# Designing a Nanobody Against a DUF4197 Domain-Containing Protein

The target is a DUF4197 domain-containing protein from Gammaproteobacteria, and the sequence used may be one domain of it. The binder is a nanobody of 123 residues, and both chains are numbered sequentially from their first residue. All structures and binding outcomes here are computed, not measured: each verdict reflects how a structure prediction model rated the interface.

Target sequence: MKTASTWMFLTFLFLTPAHADFGKMLEDFKSAGKTMLGQEQSHDGEGLANDTIIDGLREALTLGSQRAIDTIGQEGGFLNNAAIRIPLPPRVQKVSDVMKKFGMSQLADDFENSMNRAAEQAAPEATSILVDAIRSMSISDAKTILQGDQDAATRYFEDKTRPRLATLFSPIVEDSLNNVGATRYYNQLDSKMQAVPVVGQNLNVDLNEYVTQQALDGLFIMLAAEEQKIRENPAARTTSLLKQVFGK

Starting binder sequence: QVQLQESGGGLVQAGDSLRLSCAASGRTSSIKTMGWFRQAPGKEREFVAASAYGGLYADSVKGRFTISRNNAKNTVYLQMNSLKPEDTAVYYCVAGERRYVVLLTSEENVDYWGQGTQVTVSS

Computed backbone of the complex, before any changes:
């Protein structure tokens, strides 16, 4: 609450009507950005307005990232979200009919559910890396995001953070997969499929890599959903500056 | 240039099923996401479904409609079961170039629109 006032984001008293024209807001940002790019000296009003707009963007992205992570980190956050649900690995899918014939549907379900639970358990660990990326966002990157498409911020975060997130997530996902029993379910599936004559070989799935990459895909899909909300819906914003920046 | 062509619309009775198809042609390599919107008489266009593993659905059709996609044929399908009179609309195939499927739930993120196919559900 007091932190928001330090950022000049205290109240709805600065709110424009919810249907404020994004096109007009974008023109105002381009004008402020053009001044910043084309000027050697800052002007008090112009320089402060640009800094305020960029700080508003950082706040919006921080709040959106926290909401996305909180959502996907809850039980069912992946499993019950059709856009990001982690499916059976492709090699397991190829033998799904055989699995049904030999009574392995429950084992396959338990495996799928446990992979999604592991992703849900790992997701909260993304917070510090995403917050660091937001804090490190340059003025040039902020302008590109404000002027960009509906997914410009999400693409920035993915490009900036995905390698670090994969490195961080890999051991956390491995621990989570073991804790939820996904590794045990997979080993049972692999062993049973190896014994079926029509299959006759290991499924050969790198489970940790598969779930790590699927969890990251889901994270960035949810960040794109939060970015879309911020750009389109003033009611999803918590401060007056966010409503001014994304005004529509 | 991408072109989307819907088929399978028509007149049916409440409770019936229909299957819509949409074939993409042209520079289809630019398509990342596919789905469906609809516009009922006198109403705004609304999202219906987008292709994902479990499919994304508007609340009004969840459990009754199923979306599927054949990437090799650049074709998306909408299986519509338990049709109601309020499902009467022009159904538009949609496609997007952006990589996050959730963006297709908003019409401003749609890059390509089909011509639409009429579905009429009589009571």
């Amino acid at each position: 609450m007091k932190t928001a006032s330090t950022w000049m984001f205290l109240t709805f008293l600065f709110l424009t009507p919810a249907h404020a024209d994004f096109g007009k807001m974008l023109e105002d940002f381009k004008s402020a950005g053009k001044t910043m790019l084309g000027q050697e000296q800052s002007h008090d009003g112009e320089g402060l307005a640009n800094d305020t707009i960029i700080d508003g963007l950082r706040e919006a992205l921080t709040l959106g990232s926290q909401r996305a992570i909180d959502t996907i980190g809850q039980e069912g956050g992946f499993l019950n979200n059709a856009a990001i649900r982690i499916p059976l690995p492709p090699r397991v899918q190829k033998v799904s009919d055989v699995m049904k014939k030999f009574g392995m549907s429950q084992l396959a379900d338990d495996f799928e559910n446990s992979m999604n639970r592991a992703a849900e358990q790992a997701a909260p660990e993304a917070t510090s890396i995403l917050v660091d990326a937001i804090r490190s966002m340059s003025i040039s990157d902020a302008k590109t995001i404000l002027q960009g498409d509906q997914d410009a911020a999400t693409r920035y975060f993915e490009d900036k953070t995905r390698p670090r997130l994969a490195t961080l997530f890999s051991p956390i996902v491995e621990d989570s997969l073991n804790n939820v029993g996904a590794t045990r379910y997979y080993n049972q599936l692999d062993s049973k499929m190896q014994a079926v004559p029509v299959v006759g070989q290991n499924l050969n799935v790198d489970l940790n890599e598969y779930v790590t990459q699927q969890a990251l895909d889901g994270l960035f899909i949810m960040l794109a959903a939060e970015e879309q909300k911020i750009r389109e819906n003033p009611a999803a914003r918590t401060t007056s500056l966010l409503k001014q920046v994304f005004g529509k | 240039q991408v072109q989307l062509q819907e088929s399978g619309g028509g007149l049916v009775q409440a409770g019936d099923s229909l299957r819509l198809s949409c074939a993409a042609s042209g520079r289809t390599s630019s398509i990342k996401t596919m789905g469906w919107f609809r516009q009922a008489p006198g109403k705004e266009r609304e999202f219906v479904a987008a292709s994902a593993y479990g499919g994304l659905y508007a609340d009004s059709v969840k459990g009754r409609f199923t979306i599927s996609r054949n990437n090799a044929k650049n074709t998306v399908y909408l299986q519509m079961n338990s049709l109601k009179p309020e499902d009467t609309a022009v159904y538009y195939c949609v496609a997007g170039e952006r990589r996050y499927v959730v963006l297709l739930t908003s019409e401003e993120n749609v890059d390509y629109w089909g011509q639409g196919t009429q579905v009429t559900v009589s009571s």

In its modelled pose, the starting design uses two loops. CDR2 rests on a target loop, with Tyr53 against Pro87 and Leu56 against Ala82 and Ala83. CDR3 does most of the work, lying across target helices. Its Arg98 and Arg99 face acidic residues, Tyr100 sits among mixed polar and greasy ones, and Val102 lies against Ile221, Ala224 and Ala225. Binder Glu108 sits near target Glu232, two negative charges close together. In each trial below, mutations are made to the best design so far, called the current lead.

**Trial 1.** The mutation is asparagine in place of Arg98 in CDR3. The arginine lies against the target's Asp149 and Gln150 and forms a salt bridge with Asp149. Once asparagine is there, the interaction with the target is predicted to be severely undermined, and the starting design remains the lead. The model finds no trustworthy pose, so no new contacts can be read. A likely reason is that asparagine, being neutral, cannot replace the salt bridge.

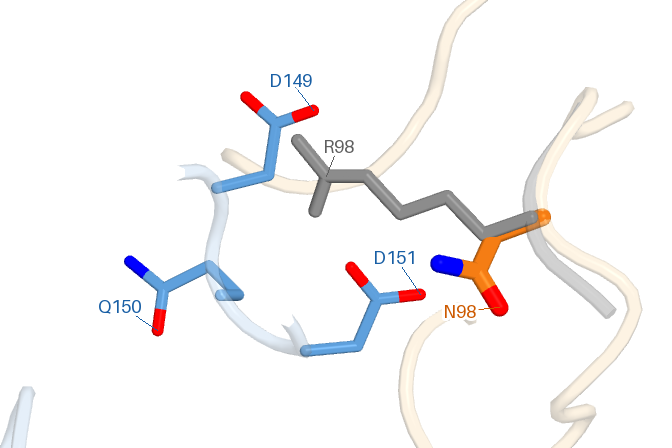
Asn98 (orange) in place of Arg98 (gray), laid onto the earlier design's pose, near target residues Asp149, Gln150 and Asp151 (blue). The close-ups each come from a single predicted structure, whose polar contacts are dashed; the discussion ignores those that don't recur across predictions.

**Trial 2.** The mutation is asparagine in place of Tyr100 in CDR3. The tyrosine touches the target's Asp151, Thr154, Arg155, Phe220, Ile221 and Ala224, and hydrogen-bonds to Glu158. Mutant: asparagine at 100; predicted classification: strongly affinity-reducing. The lead is unchanged, and the pose is again unreliable. Asparagine is probably too small, and lacks the aromatic ring, to cover so broad a patch.

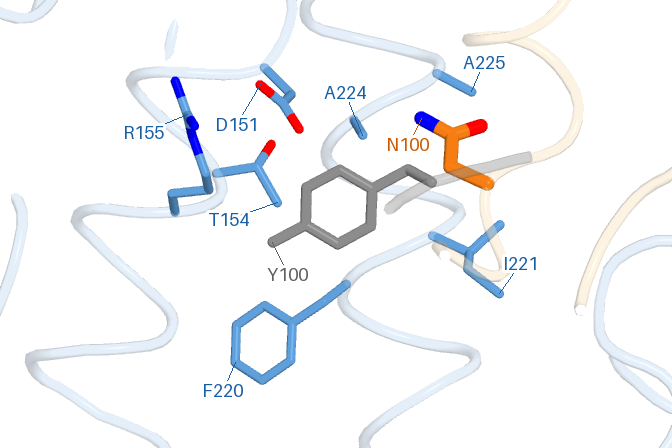
Asparagine in place of Tyr100, near target residues Asp151, Thr154, Arg155, Phe220, Ile221, Ala224 and Ala225.

**Trial 3.** Two mutations come together: leucine in place of Arg98 and valine in place of Tyr100. The first removes the partner of the target's Asp149; the second replaces the ring that spans Asp151 to Ala224 and bonds to Glu158. Note on the pair: predicted binding goes down, by a wide margin, and the lead stays. No dependable pose emerges. Both new side chains are greasy and can supply neither the charge nor the hydrogen bond, though the trial cannot divide the blame.

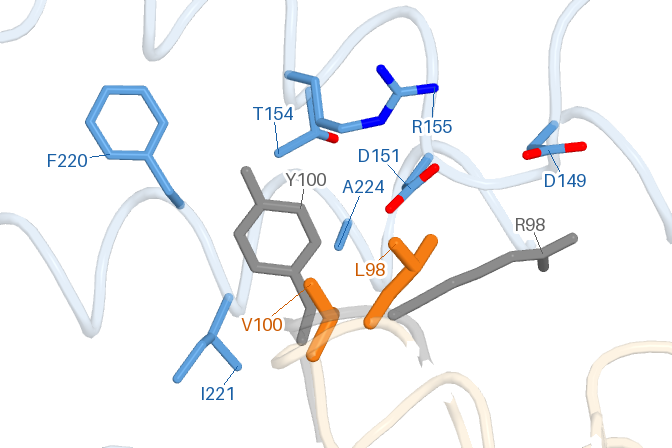
Leucine in place of Arg98 and valine in place of Tyr100, laid onto the earlier design's pose, near target residues including Asp149, Glu158's neighbour Arg155, and Phe220.

**Trial 4.** Three mutations are made: phenylalanine in place of Tyr53, tyrosine in place of Arg99, and glutamate in place of Tyr100. Tyr53 rests on the target's Pro87, Arg99 forms salt bridges with Glu158 and Asp159 and lies against Arg155, and Tyr100 fills its broad patch. The triple variant is set against the current lead, and its predicted binding is found to be far inferior; the lead holds its place. With no reliable pose, the three effects cannot be separated. One plausible contributor is charge, since the changes remove a positive residue and add a negative one near target acids.

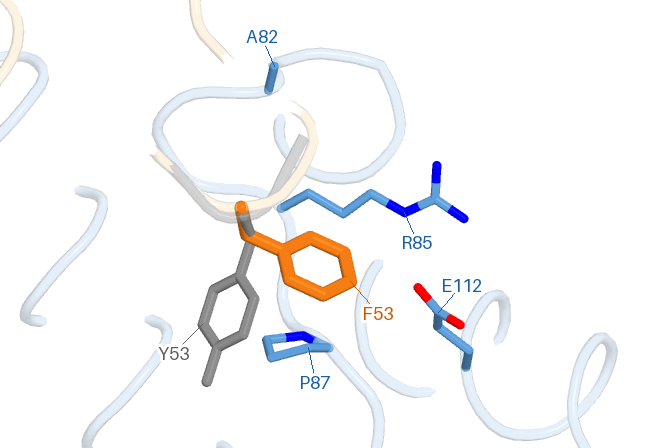
Phenylalanine in place of Tyr53, laid onto the earlier design's pose, near target residues Ala82, Arg85, Pro87 and Glu112.

**Trial 5.** Asparagine in place of Tyr100 returns, now with leucine in place of Glu108. The tyrosine's contacts are as before, while Glu108 sits uncomfortably near the target's Glu232. Predicted affinity after this pair of mutations stands far below that of the current lead, which is kept. The pose is not reliable. Removing the negative charge at 108 evidently does not rescue a change at 100 that also fails alone in the predictions.

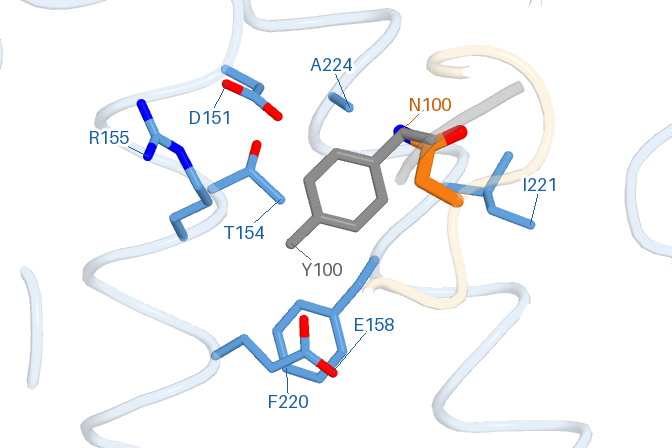
Asparagine in place of Tyr100, near target residues Asp151, Thr154, Arg155, Glu158, Phe220, Ile221 and Ala224.

**Trial 6.** The mutation is tyrosine in place of Gly54 in CDR2. Glycine has no side chain to offer and makes only slight contact with the target's Ala82. Provided tyrosine is present, the binder's hold on the target is predicted to loosen greatly, so the lead does not change. The model gives no credible placement. The likeliest explanation is size: a bulky ring is introduced where the loop lies close to the target.

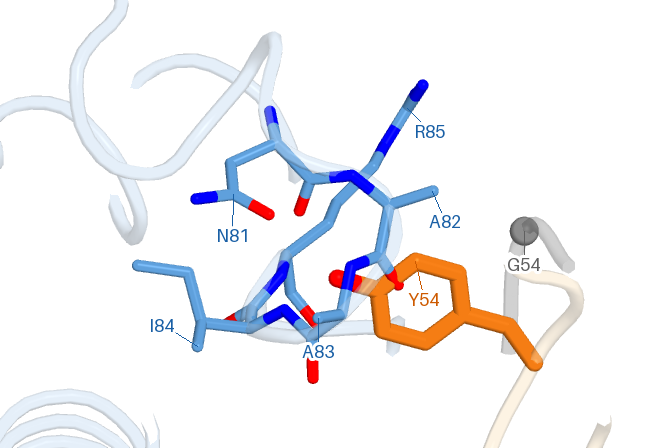
Tyrosine in place of Gly54, laid onto the earlier design's pose, near target residues Asn81, Ala82, Ala83, Ile84 and Arg85.

**Trial 7.** The mutation is arginine in place of Tyr53 in CDR2, whose ring rests on the target's Pro87. Once arginine is there, the interaction with the target is predicted to be strengthened, and this variant becomes the current lead. Arg53 forms a salt bridge with Asp217, hydrogen-bonds to Gln214 and to the backbone of Ile84 and Gln214, and touches Ile84, Arg85 and Pro87. Leu56 loses contact with Ala83, and Leu103 with Gln228. The long, positive side chain probably gains more than those losses cost.

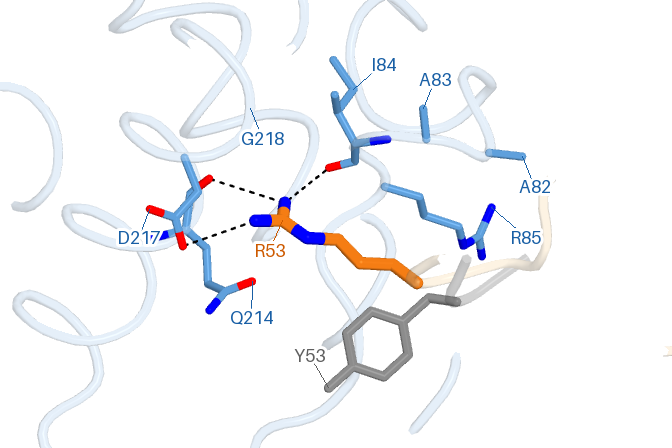
Arginine in place of Tyr53, near target residues Ala82, Ala83, Ile84, Arg85, Gln214, Asp217 and Gly218.

**Trial 8.** Two mutations are made: serine in place of Asp59 in CDR2 and proline in place of Arg98. Asp59 has no steady contact with the target. Arg98, in the new lead, forms salt bridges with both Asp149 and Asp151. Mutant: serine at 59 with proline at 98; predicted classification: strongly affinity-reducing. The lead from trial 7 stands, and no trustworthy pose is found. Loss of the positive charge at 98 is the more obvious suspect, but the pair was not separated.

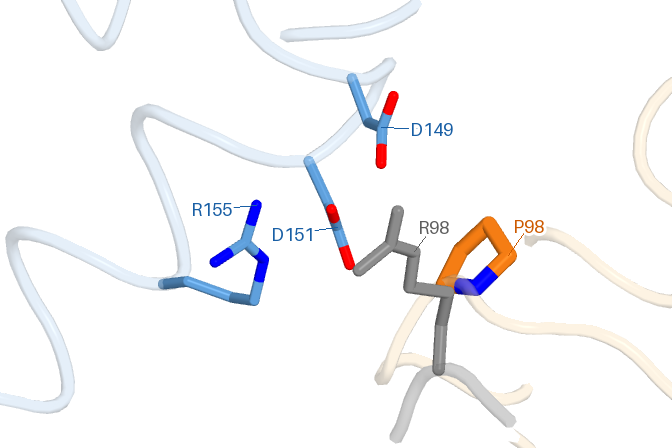
Proline in place of Arg98, near target residues Asp149, Asp151 and Arg155.

**Trial 9.** The mutation is tyrosine in place of Arg98, the residue paired with the target's Asp149 and Asp151. Note on this mutation: predicted binding goes down sharply, and the lead is retained. The pose is not dependable. Tyrosine is large and can hydrogen-bond, yet it is neutral, which suggests that bulk and polarity do not make up for the missing charge.

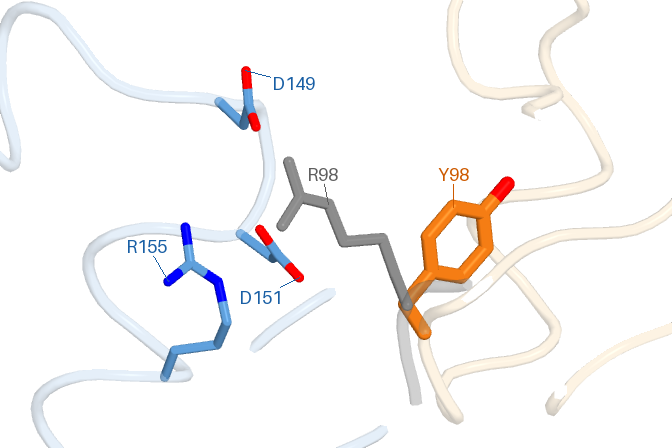
Tyrosine in place of Arg98, laid onto the earlier design's pose, near target residues Asp149, Asp151 and Arg155.

**Trial 10.** Three CDR3 mutations arrive together: tyrosine in place of Val101, methionine in place of Leu103, and asparagine in place of Ser106. Val101 only grazes the target's Ala83, Leu103 touches Asp151, and Ser106 lies loosely near Gln228 and Glu232. The triple variant is set against the current lead, and its predicted binding is found to be superior; it becomes the new lead. Tyr101 contacts Ala83 and Ile221 and hydrogen-bonds to the backbone of Ala83. Met103 reaches Gln150, Asp151, Ala224 and Gln228, and Asn106 hydrogen-bonds to Gln150 and Glu232. Leu56 regains Ala83, while Arg53 loses Pro87 and Asn109 loses Gln150. Larger or more polar side chains probably fill the interface better, but the gain belongs to the set.

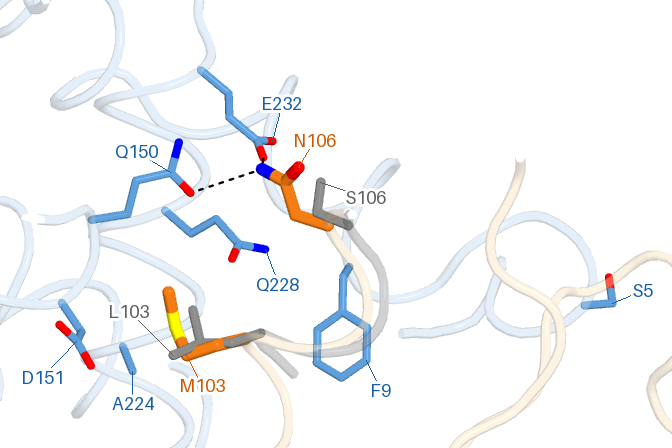
Methionine in place of Leu103 and asparagine in place of Ser106, near target residues including Gln150, Asp151, Ala224, Gln228 and Glu232.

**Trial 11.** The mutation is glycine in place of Arg99, which lies against the target's Arg155 and forms salt bridges with Glu158 and Asp159. Predicted affinity after this mutation stands far below that of the current lead, which is kept. No reliable pose remains. Glycine removes the whole side chain, and with it the charge that answers two target acids, which is the likely cause.

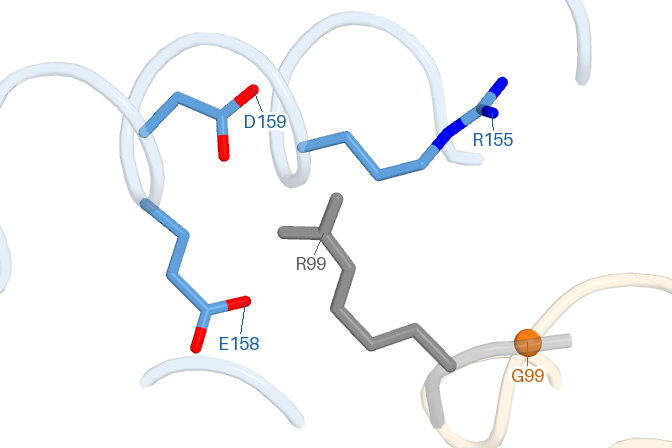
Glycine in place of Arg99, near target residues Arg155, Glu158 and Asp159.

**Trial 12.** Two mutations are made: methionine in place of Leu56 and lysine in place of Glu108. Leu56 touches the target's Ala83; Glu108 now hydrogen-bonds to Gln150. Provided both are present, the binder's hold on the target is predicted to tighten, and the double variant becomes the lead. Met56 keeps the contact with Ala83, Lys108 forms a salt bridge with Glu232, and Arg53 also gains Ala83. The reversed charge at 108 offers a natural explanation, although the two mutations were not tested apart.

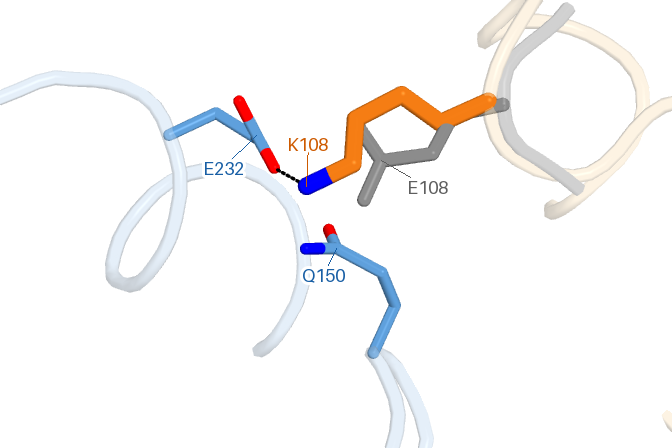
Lysine in place of Glu108, near target residues Gln150 and Glu232.

**Trial 13.** Tryptophan replaces Arg99 and leucine replaces Asn106. Arg99 holds its salt bridges with the target's Glu158 and Asp159, and Asn106 lies against Gln228. Once both are made, the interaction with the target is predicted to be badly undermined; the lead from trial 12 stays. The model offers no trustworthy pose. Tryptophan brings bulk but no charge to face the two acids, a probable factor, though leucine at 106 may share in the loss.

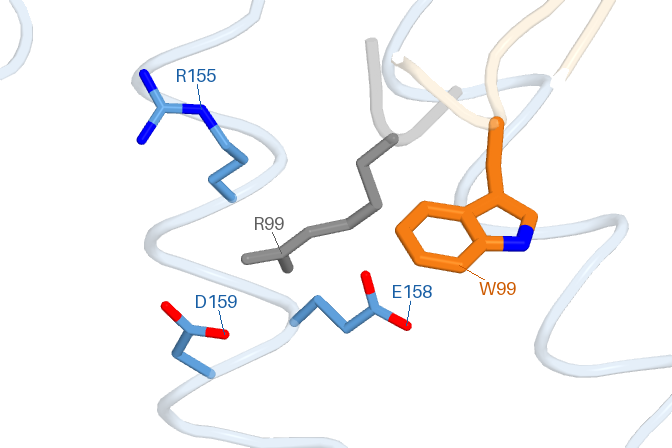
Tryptophan in place of Arg99, laid onto the earlier design's pose, near target residues Arg155, Glu158 and Asp159.

**Trial 14.** The mutation is threonine in place of Ala52 in CDR2, a small residue in only light contact with the target's Ala82 and Ala83. Mutant: threonine at 52; predicted classification: strongly affinity-reducing. The lead is unchanged. Thr52 itself makes the same light contact, but the backbone hydrogen bond between Gly54 and Ala82 disappears, and Arg53 trades Ala83 for Pro87. The extra bulk may disturb the loop, yet these modest shifts do not fully explain so large a drop.

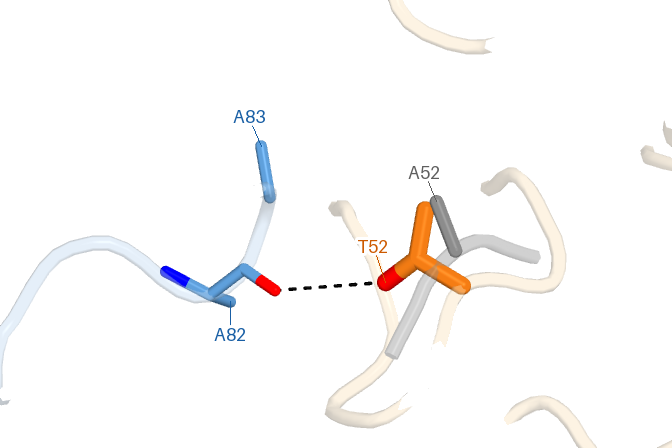
Threonine in place of Ala52, near target residues Ala82 and Ala83.

**Trial 15.** Asparagine replaces Ala52 and leucine replaces Arg98. Ala52 lightly meets the target's Ala82 and Ala83, while Arg98 forms salt bridges with Asp149 and Asp151. Note on this pair: predicted binding goes down, plainly though not drastically, and the lead remains. Leu98 still lies against both aspartates but without a salt bridge, and Asn52 only brushes Ile221. The backbone of Arg99 gains a hydrogen bond to Asp151; the Gly54 bond to Ala82 is lost, as are Arg53's contact with Ala83 and Tyr100's with Ile221. The missing charge at 98 is a reasonable suspect, not an isolated cause.

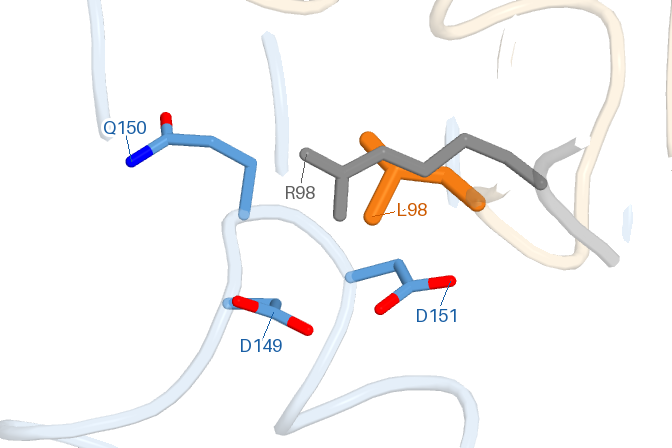
Leucine in place of Arg98, near target residues Asp149, Gln150 and Asp151.

**Trial 16.** The mutation is arginine in place of Asn109 in CDR3, which lies against the target's Gln150 and hydrogen-bonds to Gln228. The variant is set against the current lead, and its predicted binding is found to be far inferior, so the lead is kept. Arg109 gains a salt bridge with Asp149 and keeps Gln150, but loses the bond to Gln228. Elsewhere, Asn106 gains a hydrogen bond to Gln150, Arg98 loses its packing against Asp149, Arg53 loses Ala83, and Tyr100 loses its bond to the backbone of Thr154. The new arginine may compete with Arg98 for Asp149, though the contacts only partly account for the size of the fall.

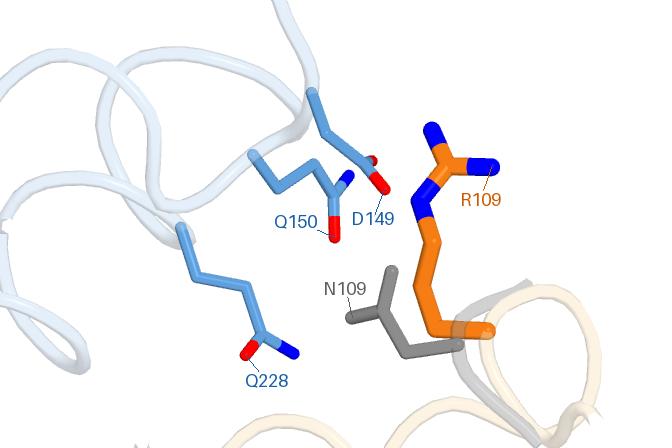
Arginine in place of Asn109, near target residues Asp149, Gln150 and Gln228.

The best design overall is therefore the lead from trial 12. It carries arginine at 53, methionine at 56, tyrosine at 101, methionine at 103, asparagine at 106 and lysine at 108, and is predicted to bind far better than the starting design.

Final binder sequence: QVQLQESGGGLVQAGDSLRLSCAASGRTSSIKTMGWFRQAPGKEREFVAASARGGMYADSVKGRFTISRNNAKNTVYLQMNSLKPEDTAVYYCVAGERRYYVMLTNEKNVDYWGQGTQVTVSS

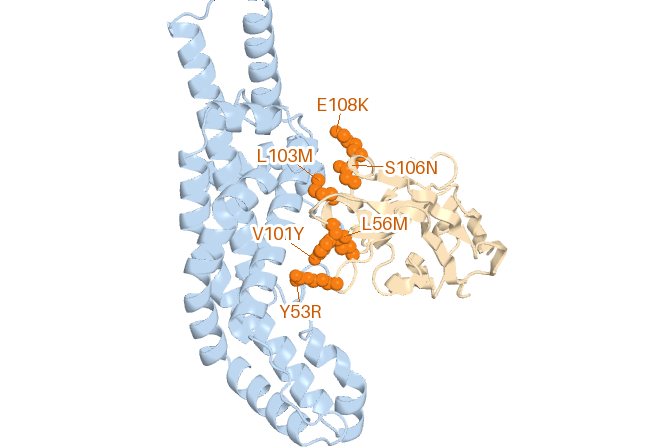
The whole final complex, with the target in pale blue, the binder in pale orange, and the side chains that differ from the start as orange spheres.

**What this target wants from a binder**

The predictions favor positive charge wherever the binder meets the target's acids. Arg98 faces Asp149 and Asp151, and every replacement tried there, whether small, greasy, rigid or aromatic, came with a loss, twice as the only mutation. Arg99 faces Glu158 and Asp159; glycine failed there alone, and tyrosine and tryptophan failed in company. Arginine at 53 helped by itself, reaching Asp217 and Gln214. Lysine at 108, facing Glu232, came with a gain shared with methionine at 56.

Position 100 calls for a large aromatic side chain that can also hydrogen-bond. Tyrosine covers the patch from Asp151 to Ala224, and asparagine in its place failed alone. Around it, Tyr101, Met103 and Asn106 add contacts and improved the prediction as a group, so their separate worth is unknown. Val102 lies against Ile221, Ala224 and Ala225, but was never varied.

The predictions also favor restraint where CDR2 runs close to the Ala82 loop: glycine at 54 and alanine at 52 are best left small. Nor is positive charge welcome everywhere, since arginine at 109 was costly despite its new salt bridge. The things to avoid, then, are neutral replacements at 98 and 99, a small side chain at 100, and added bulk at 52 or 54. Whether the final design truly binds remains a question for experiment.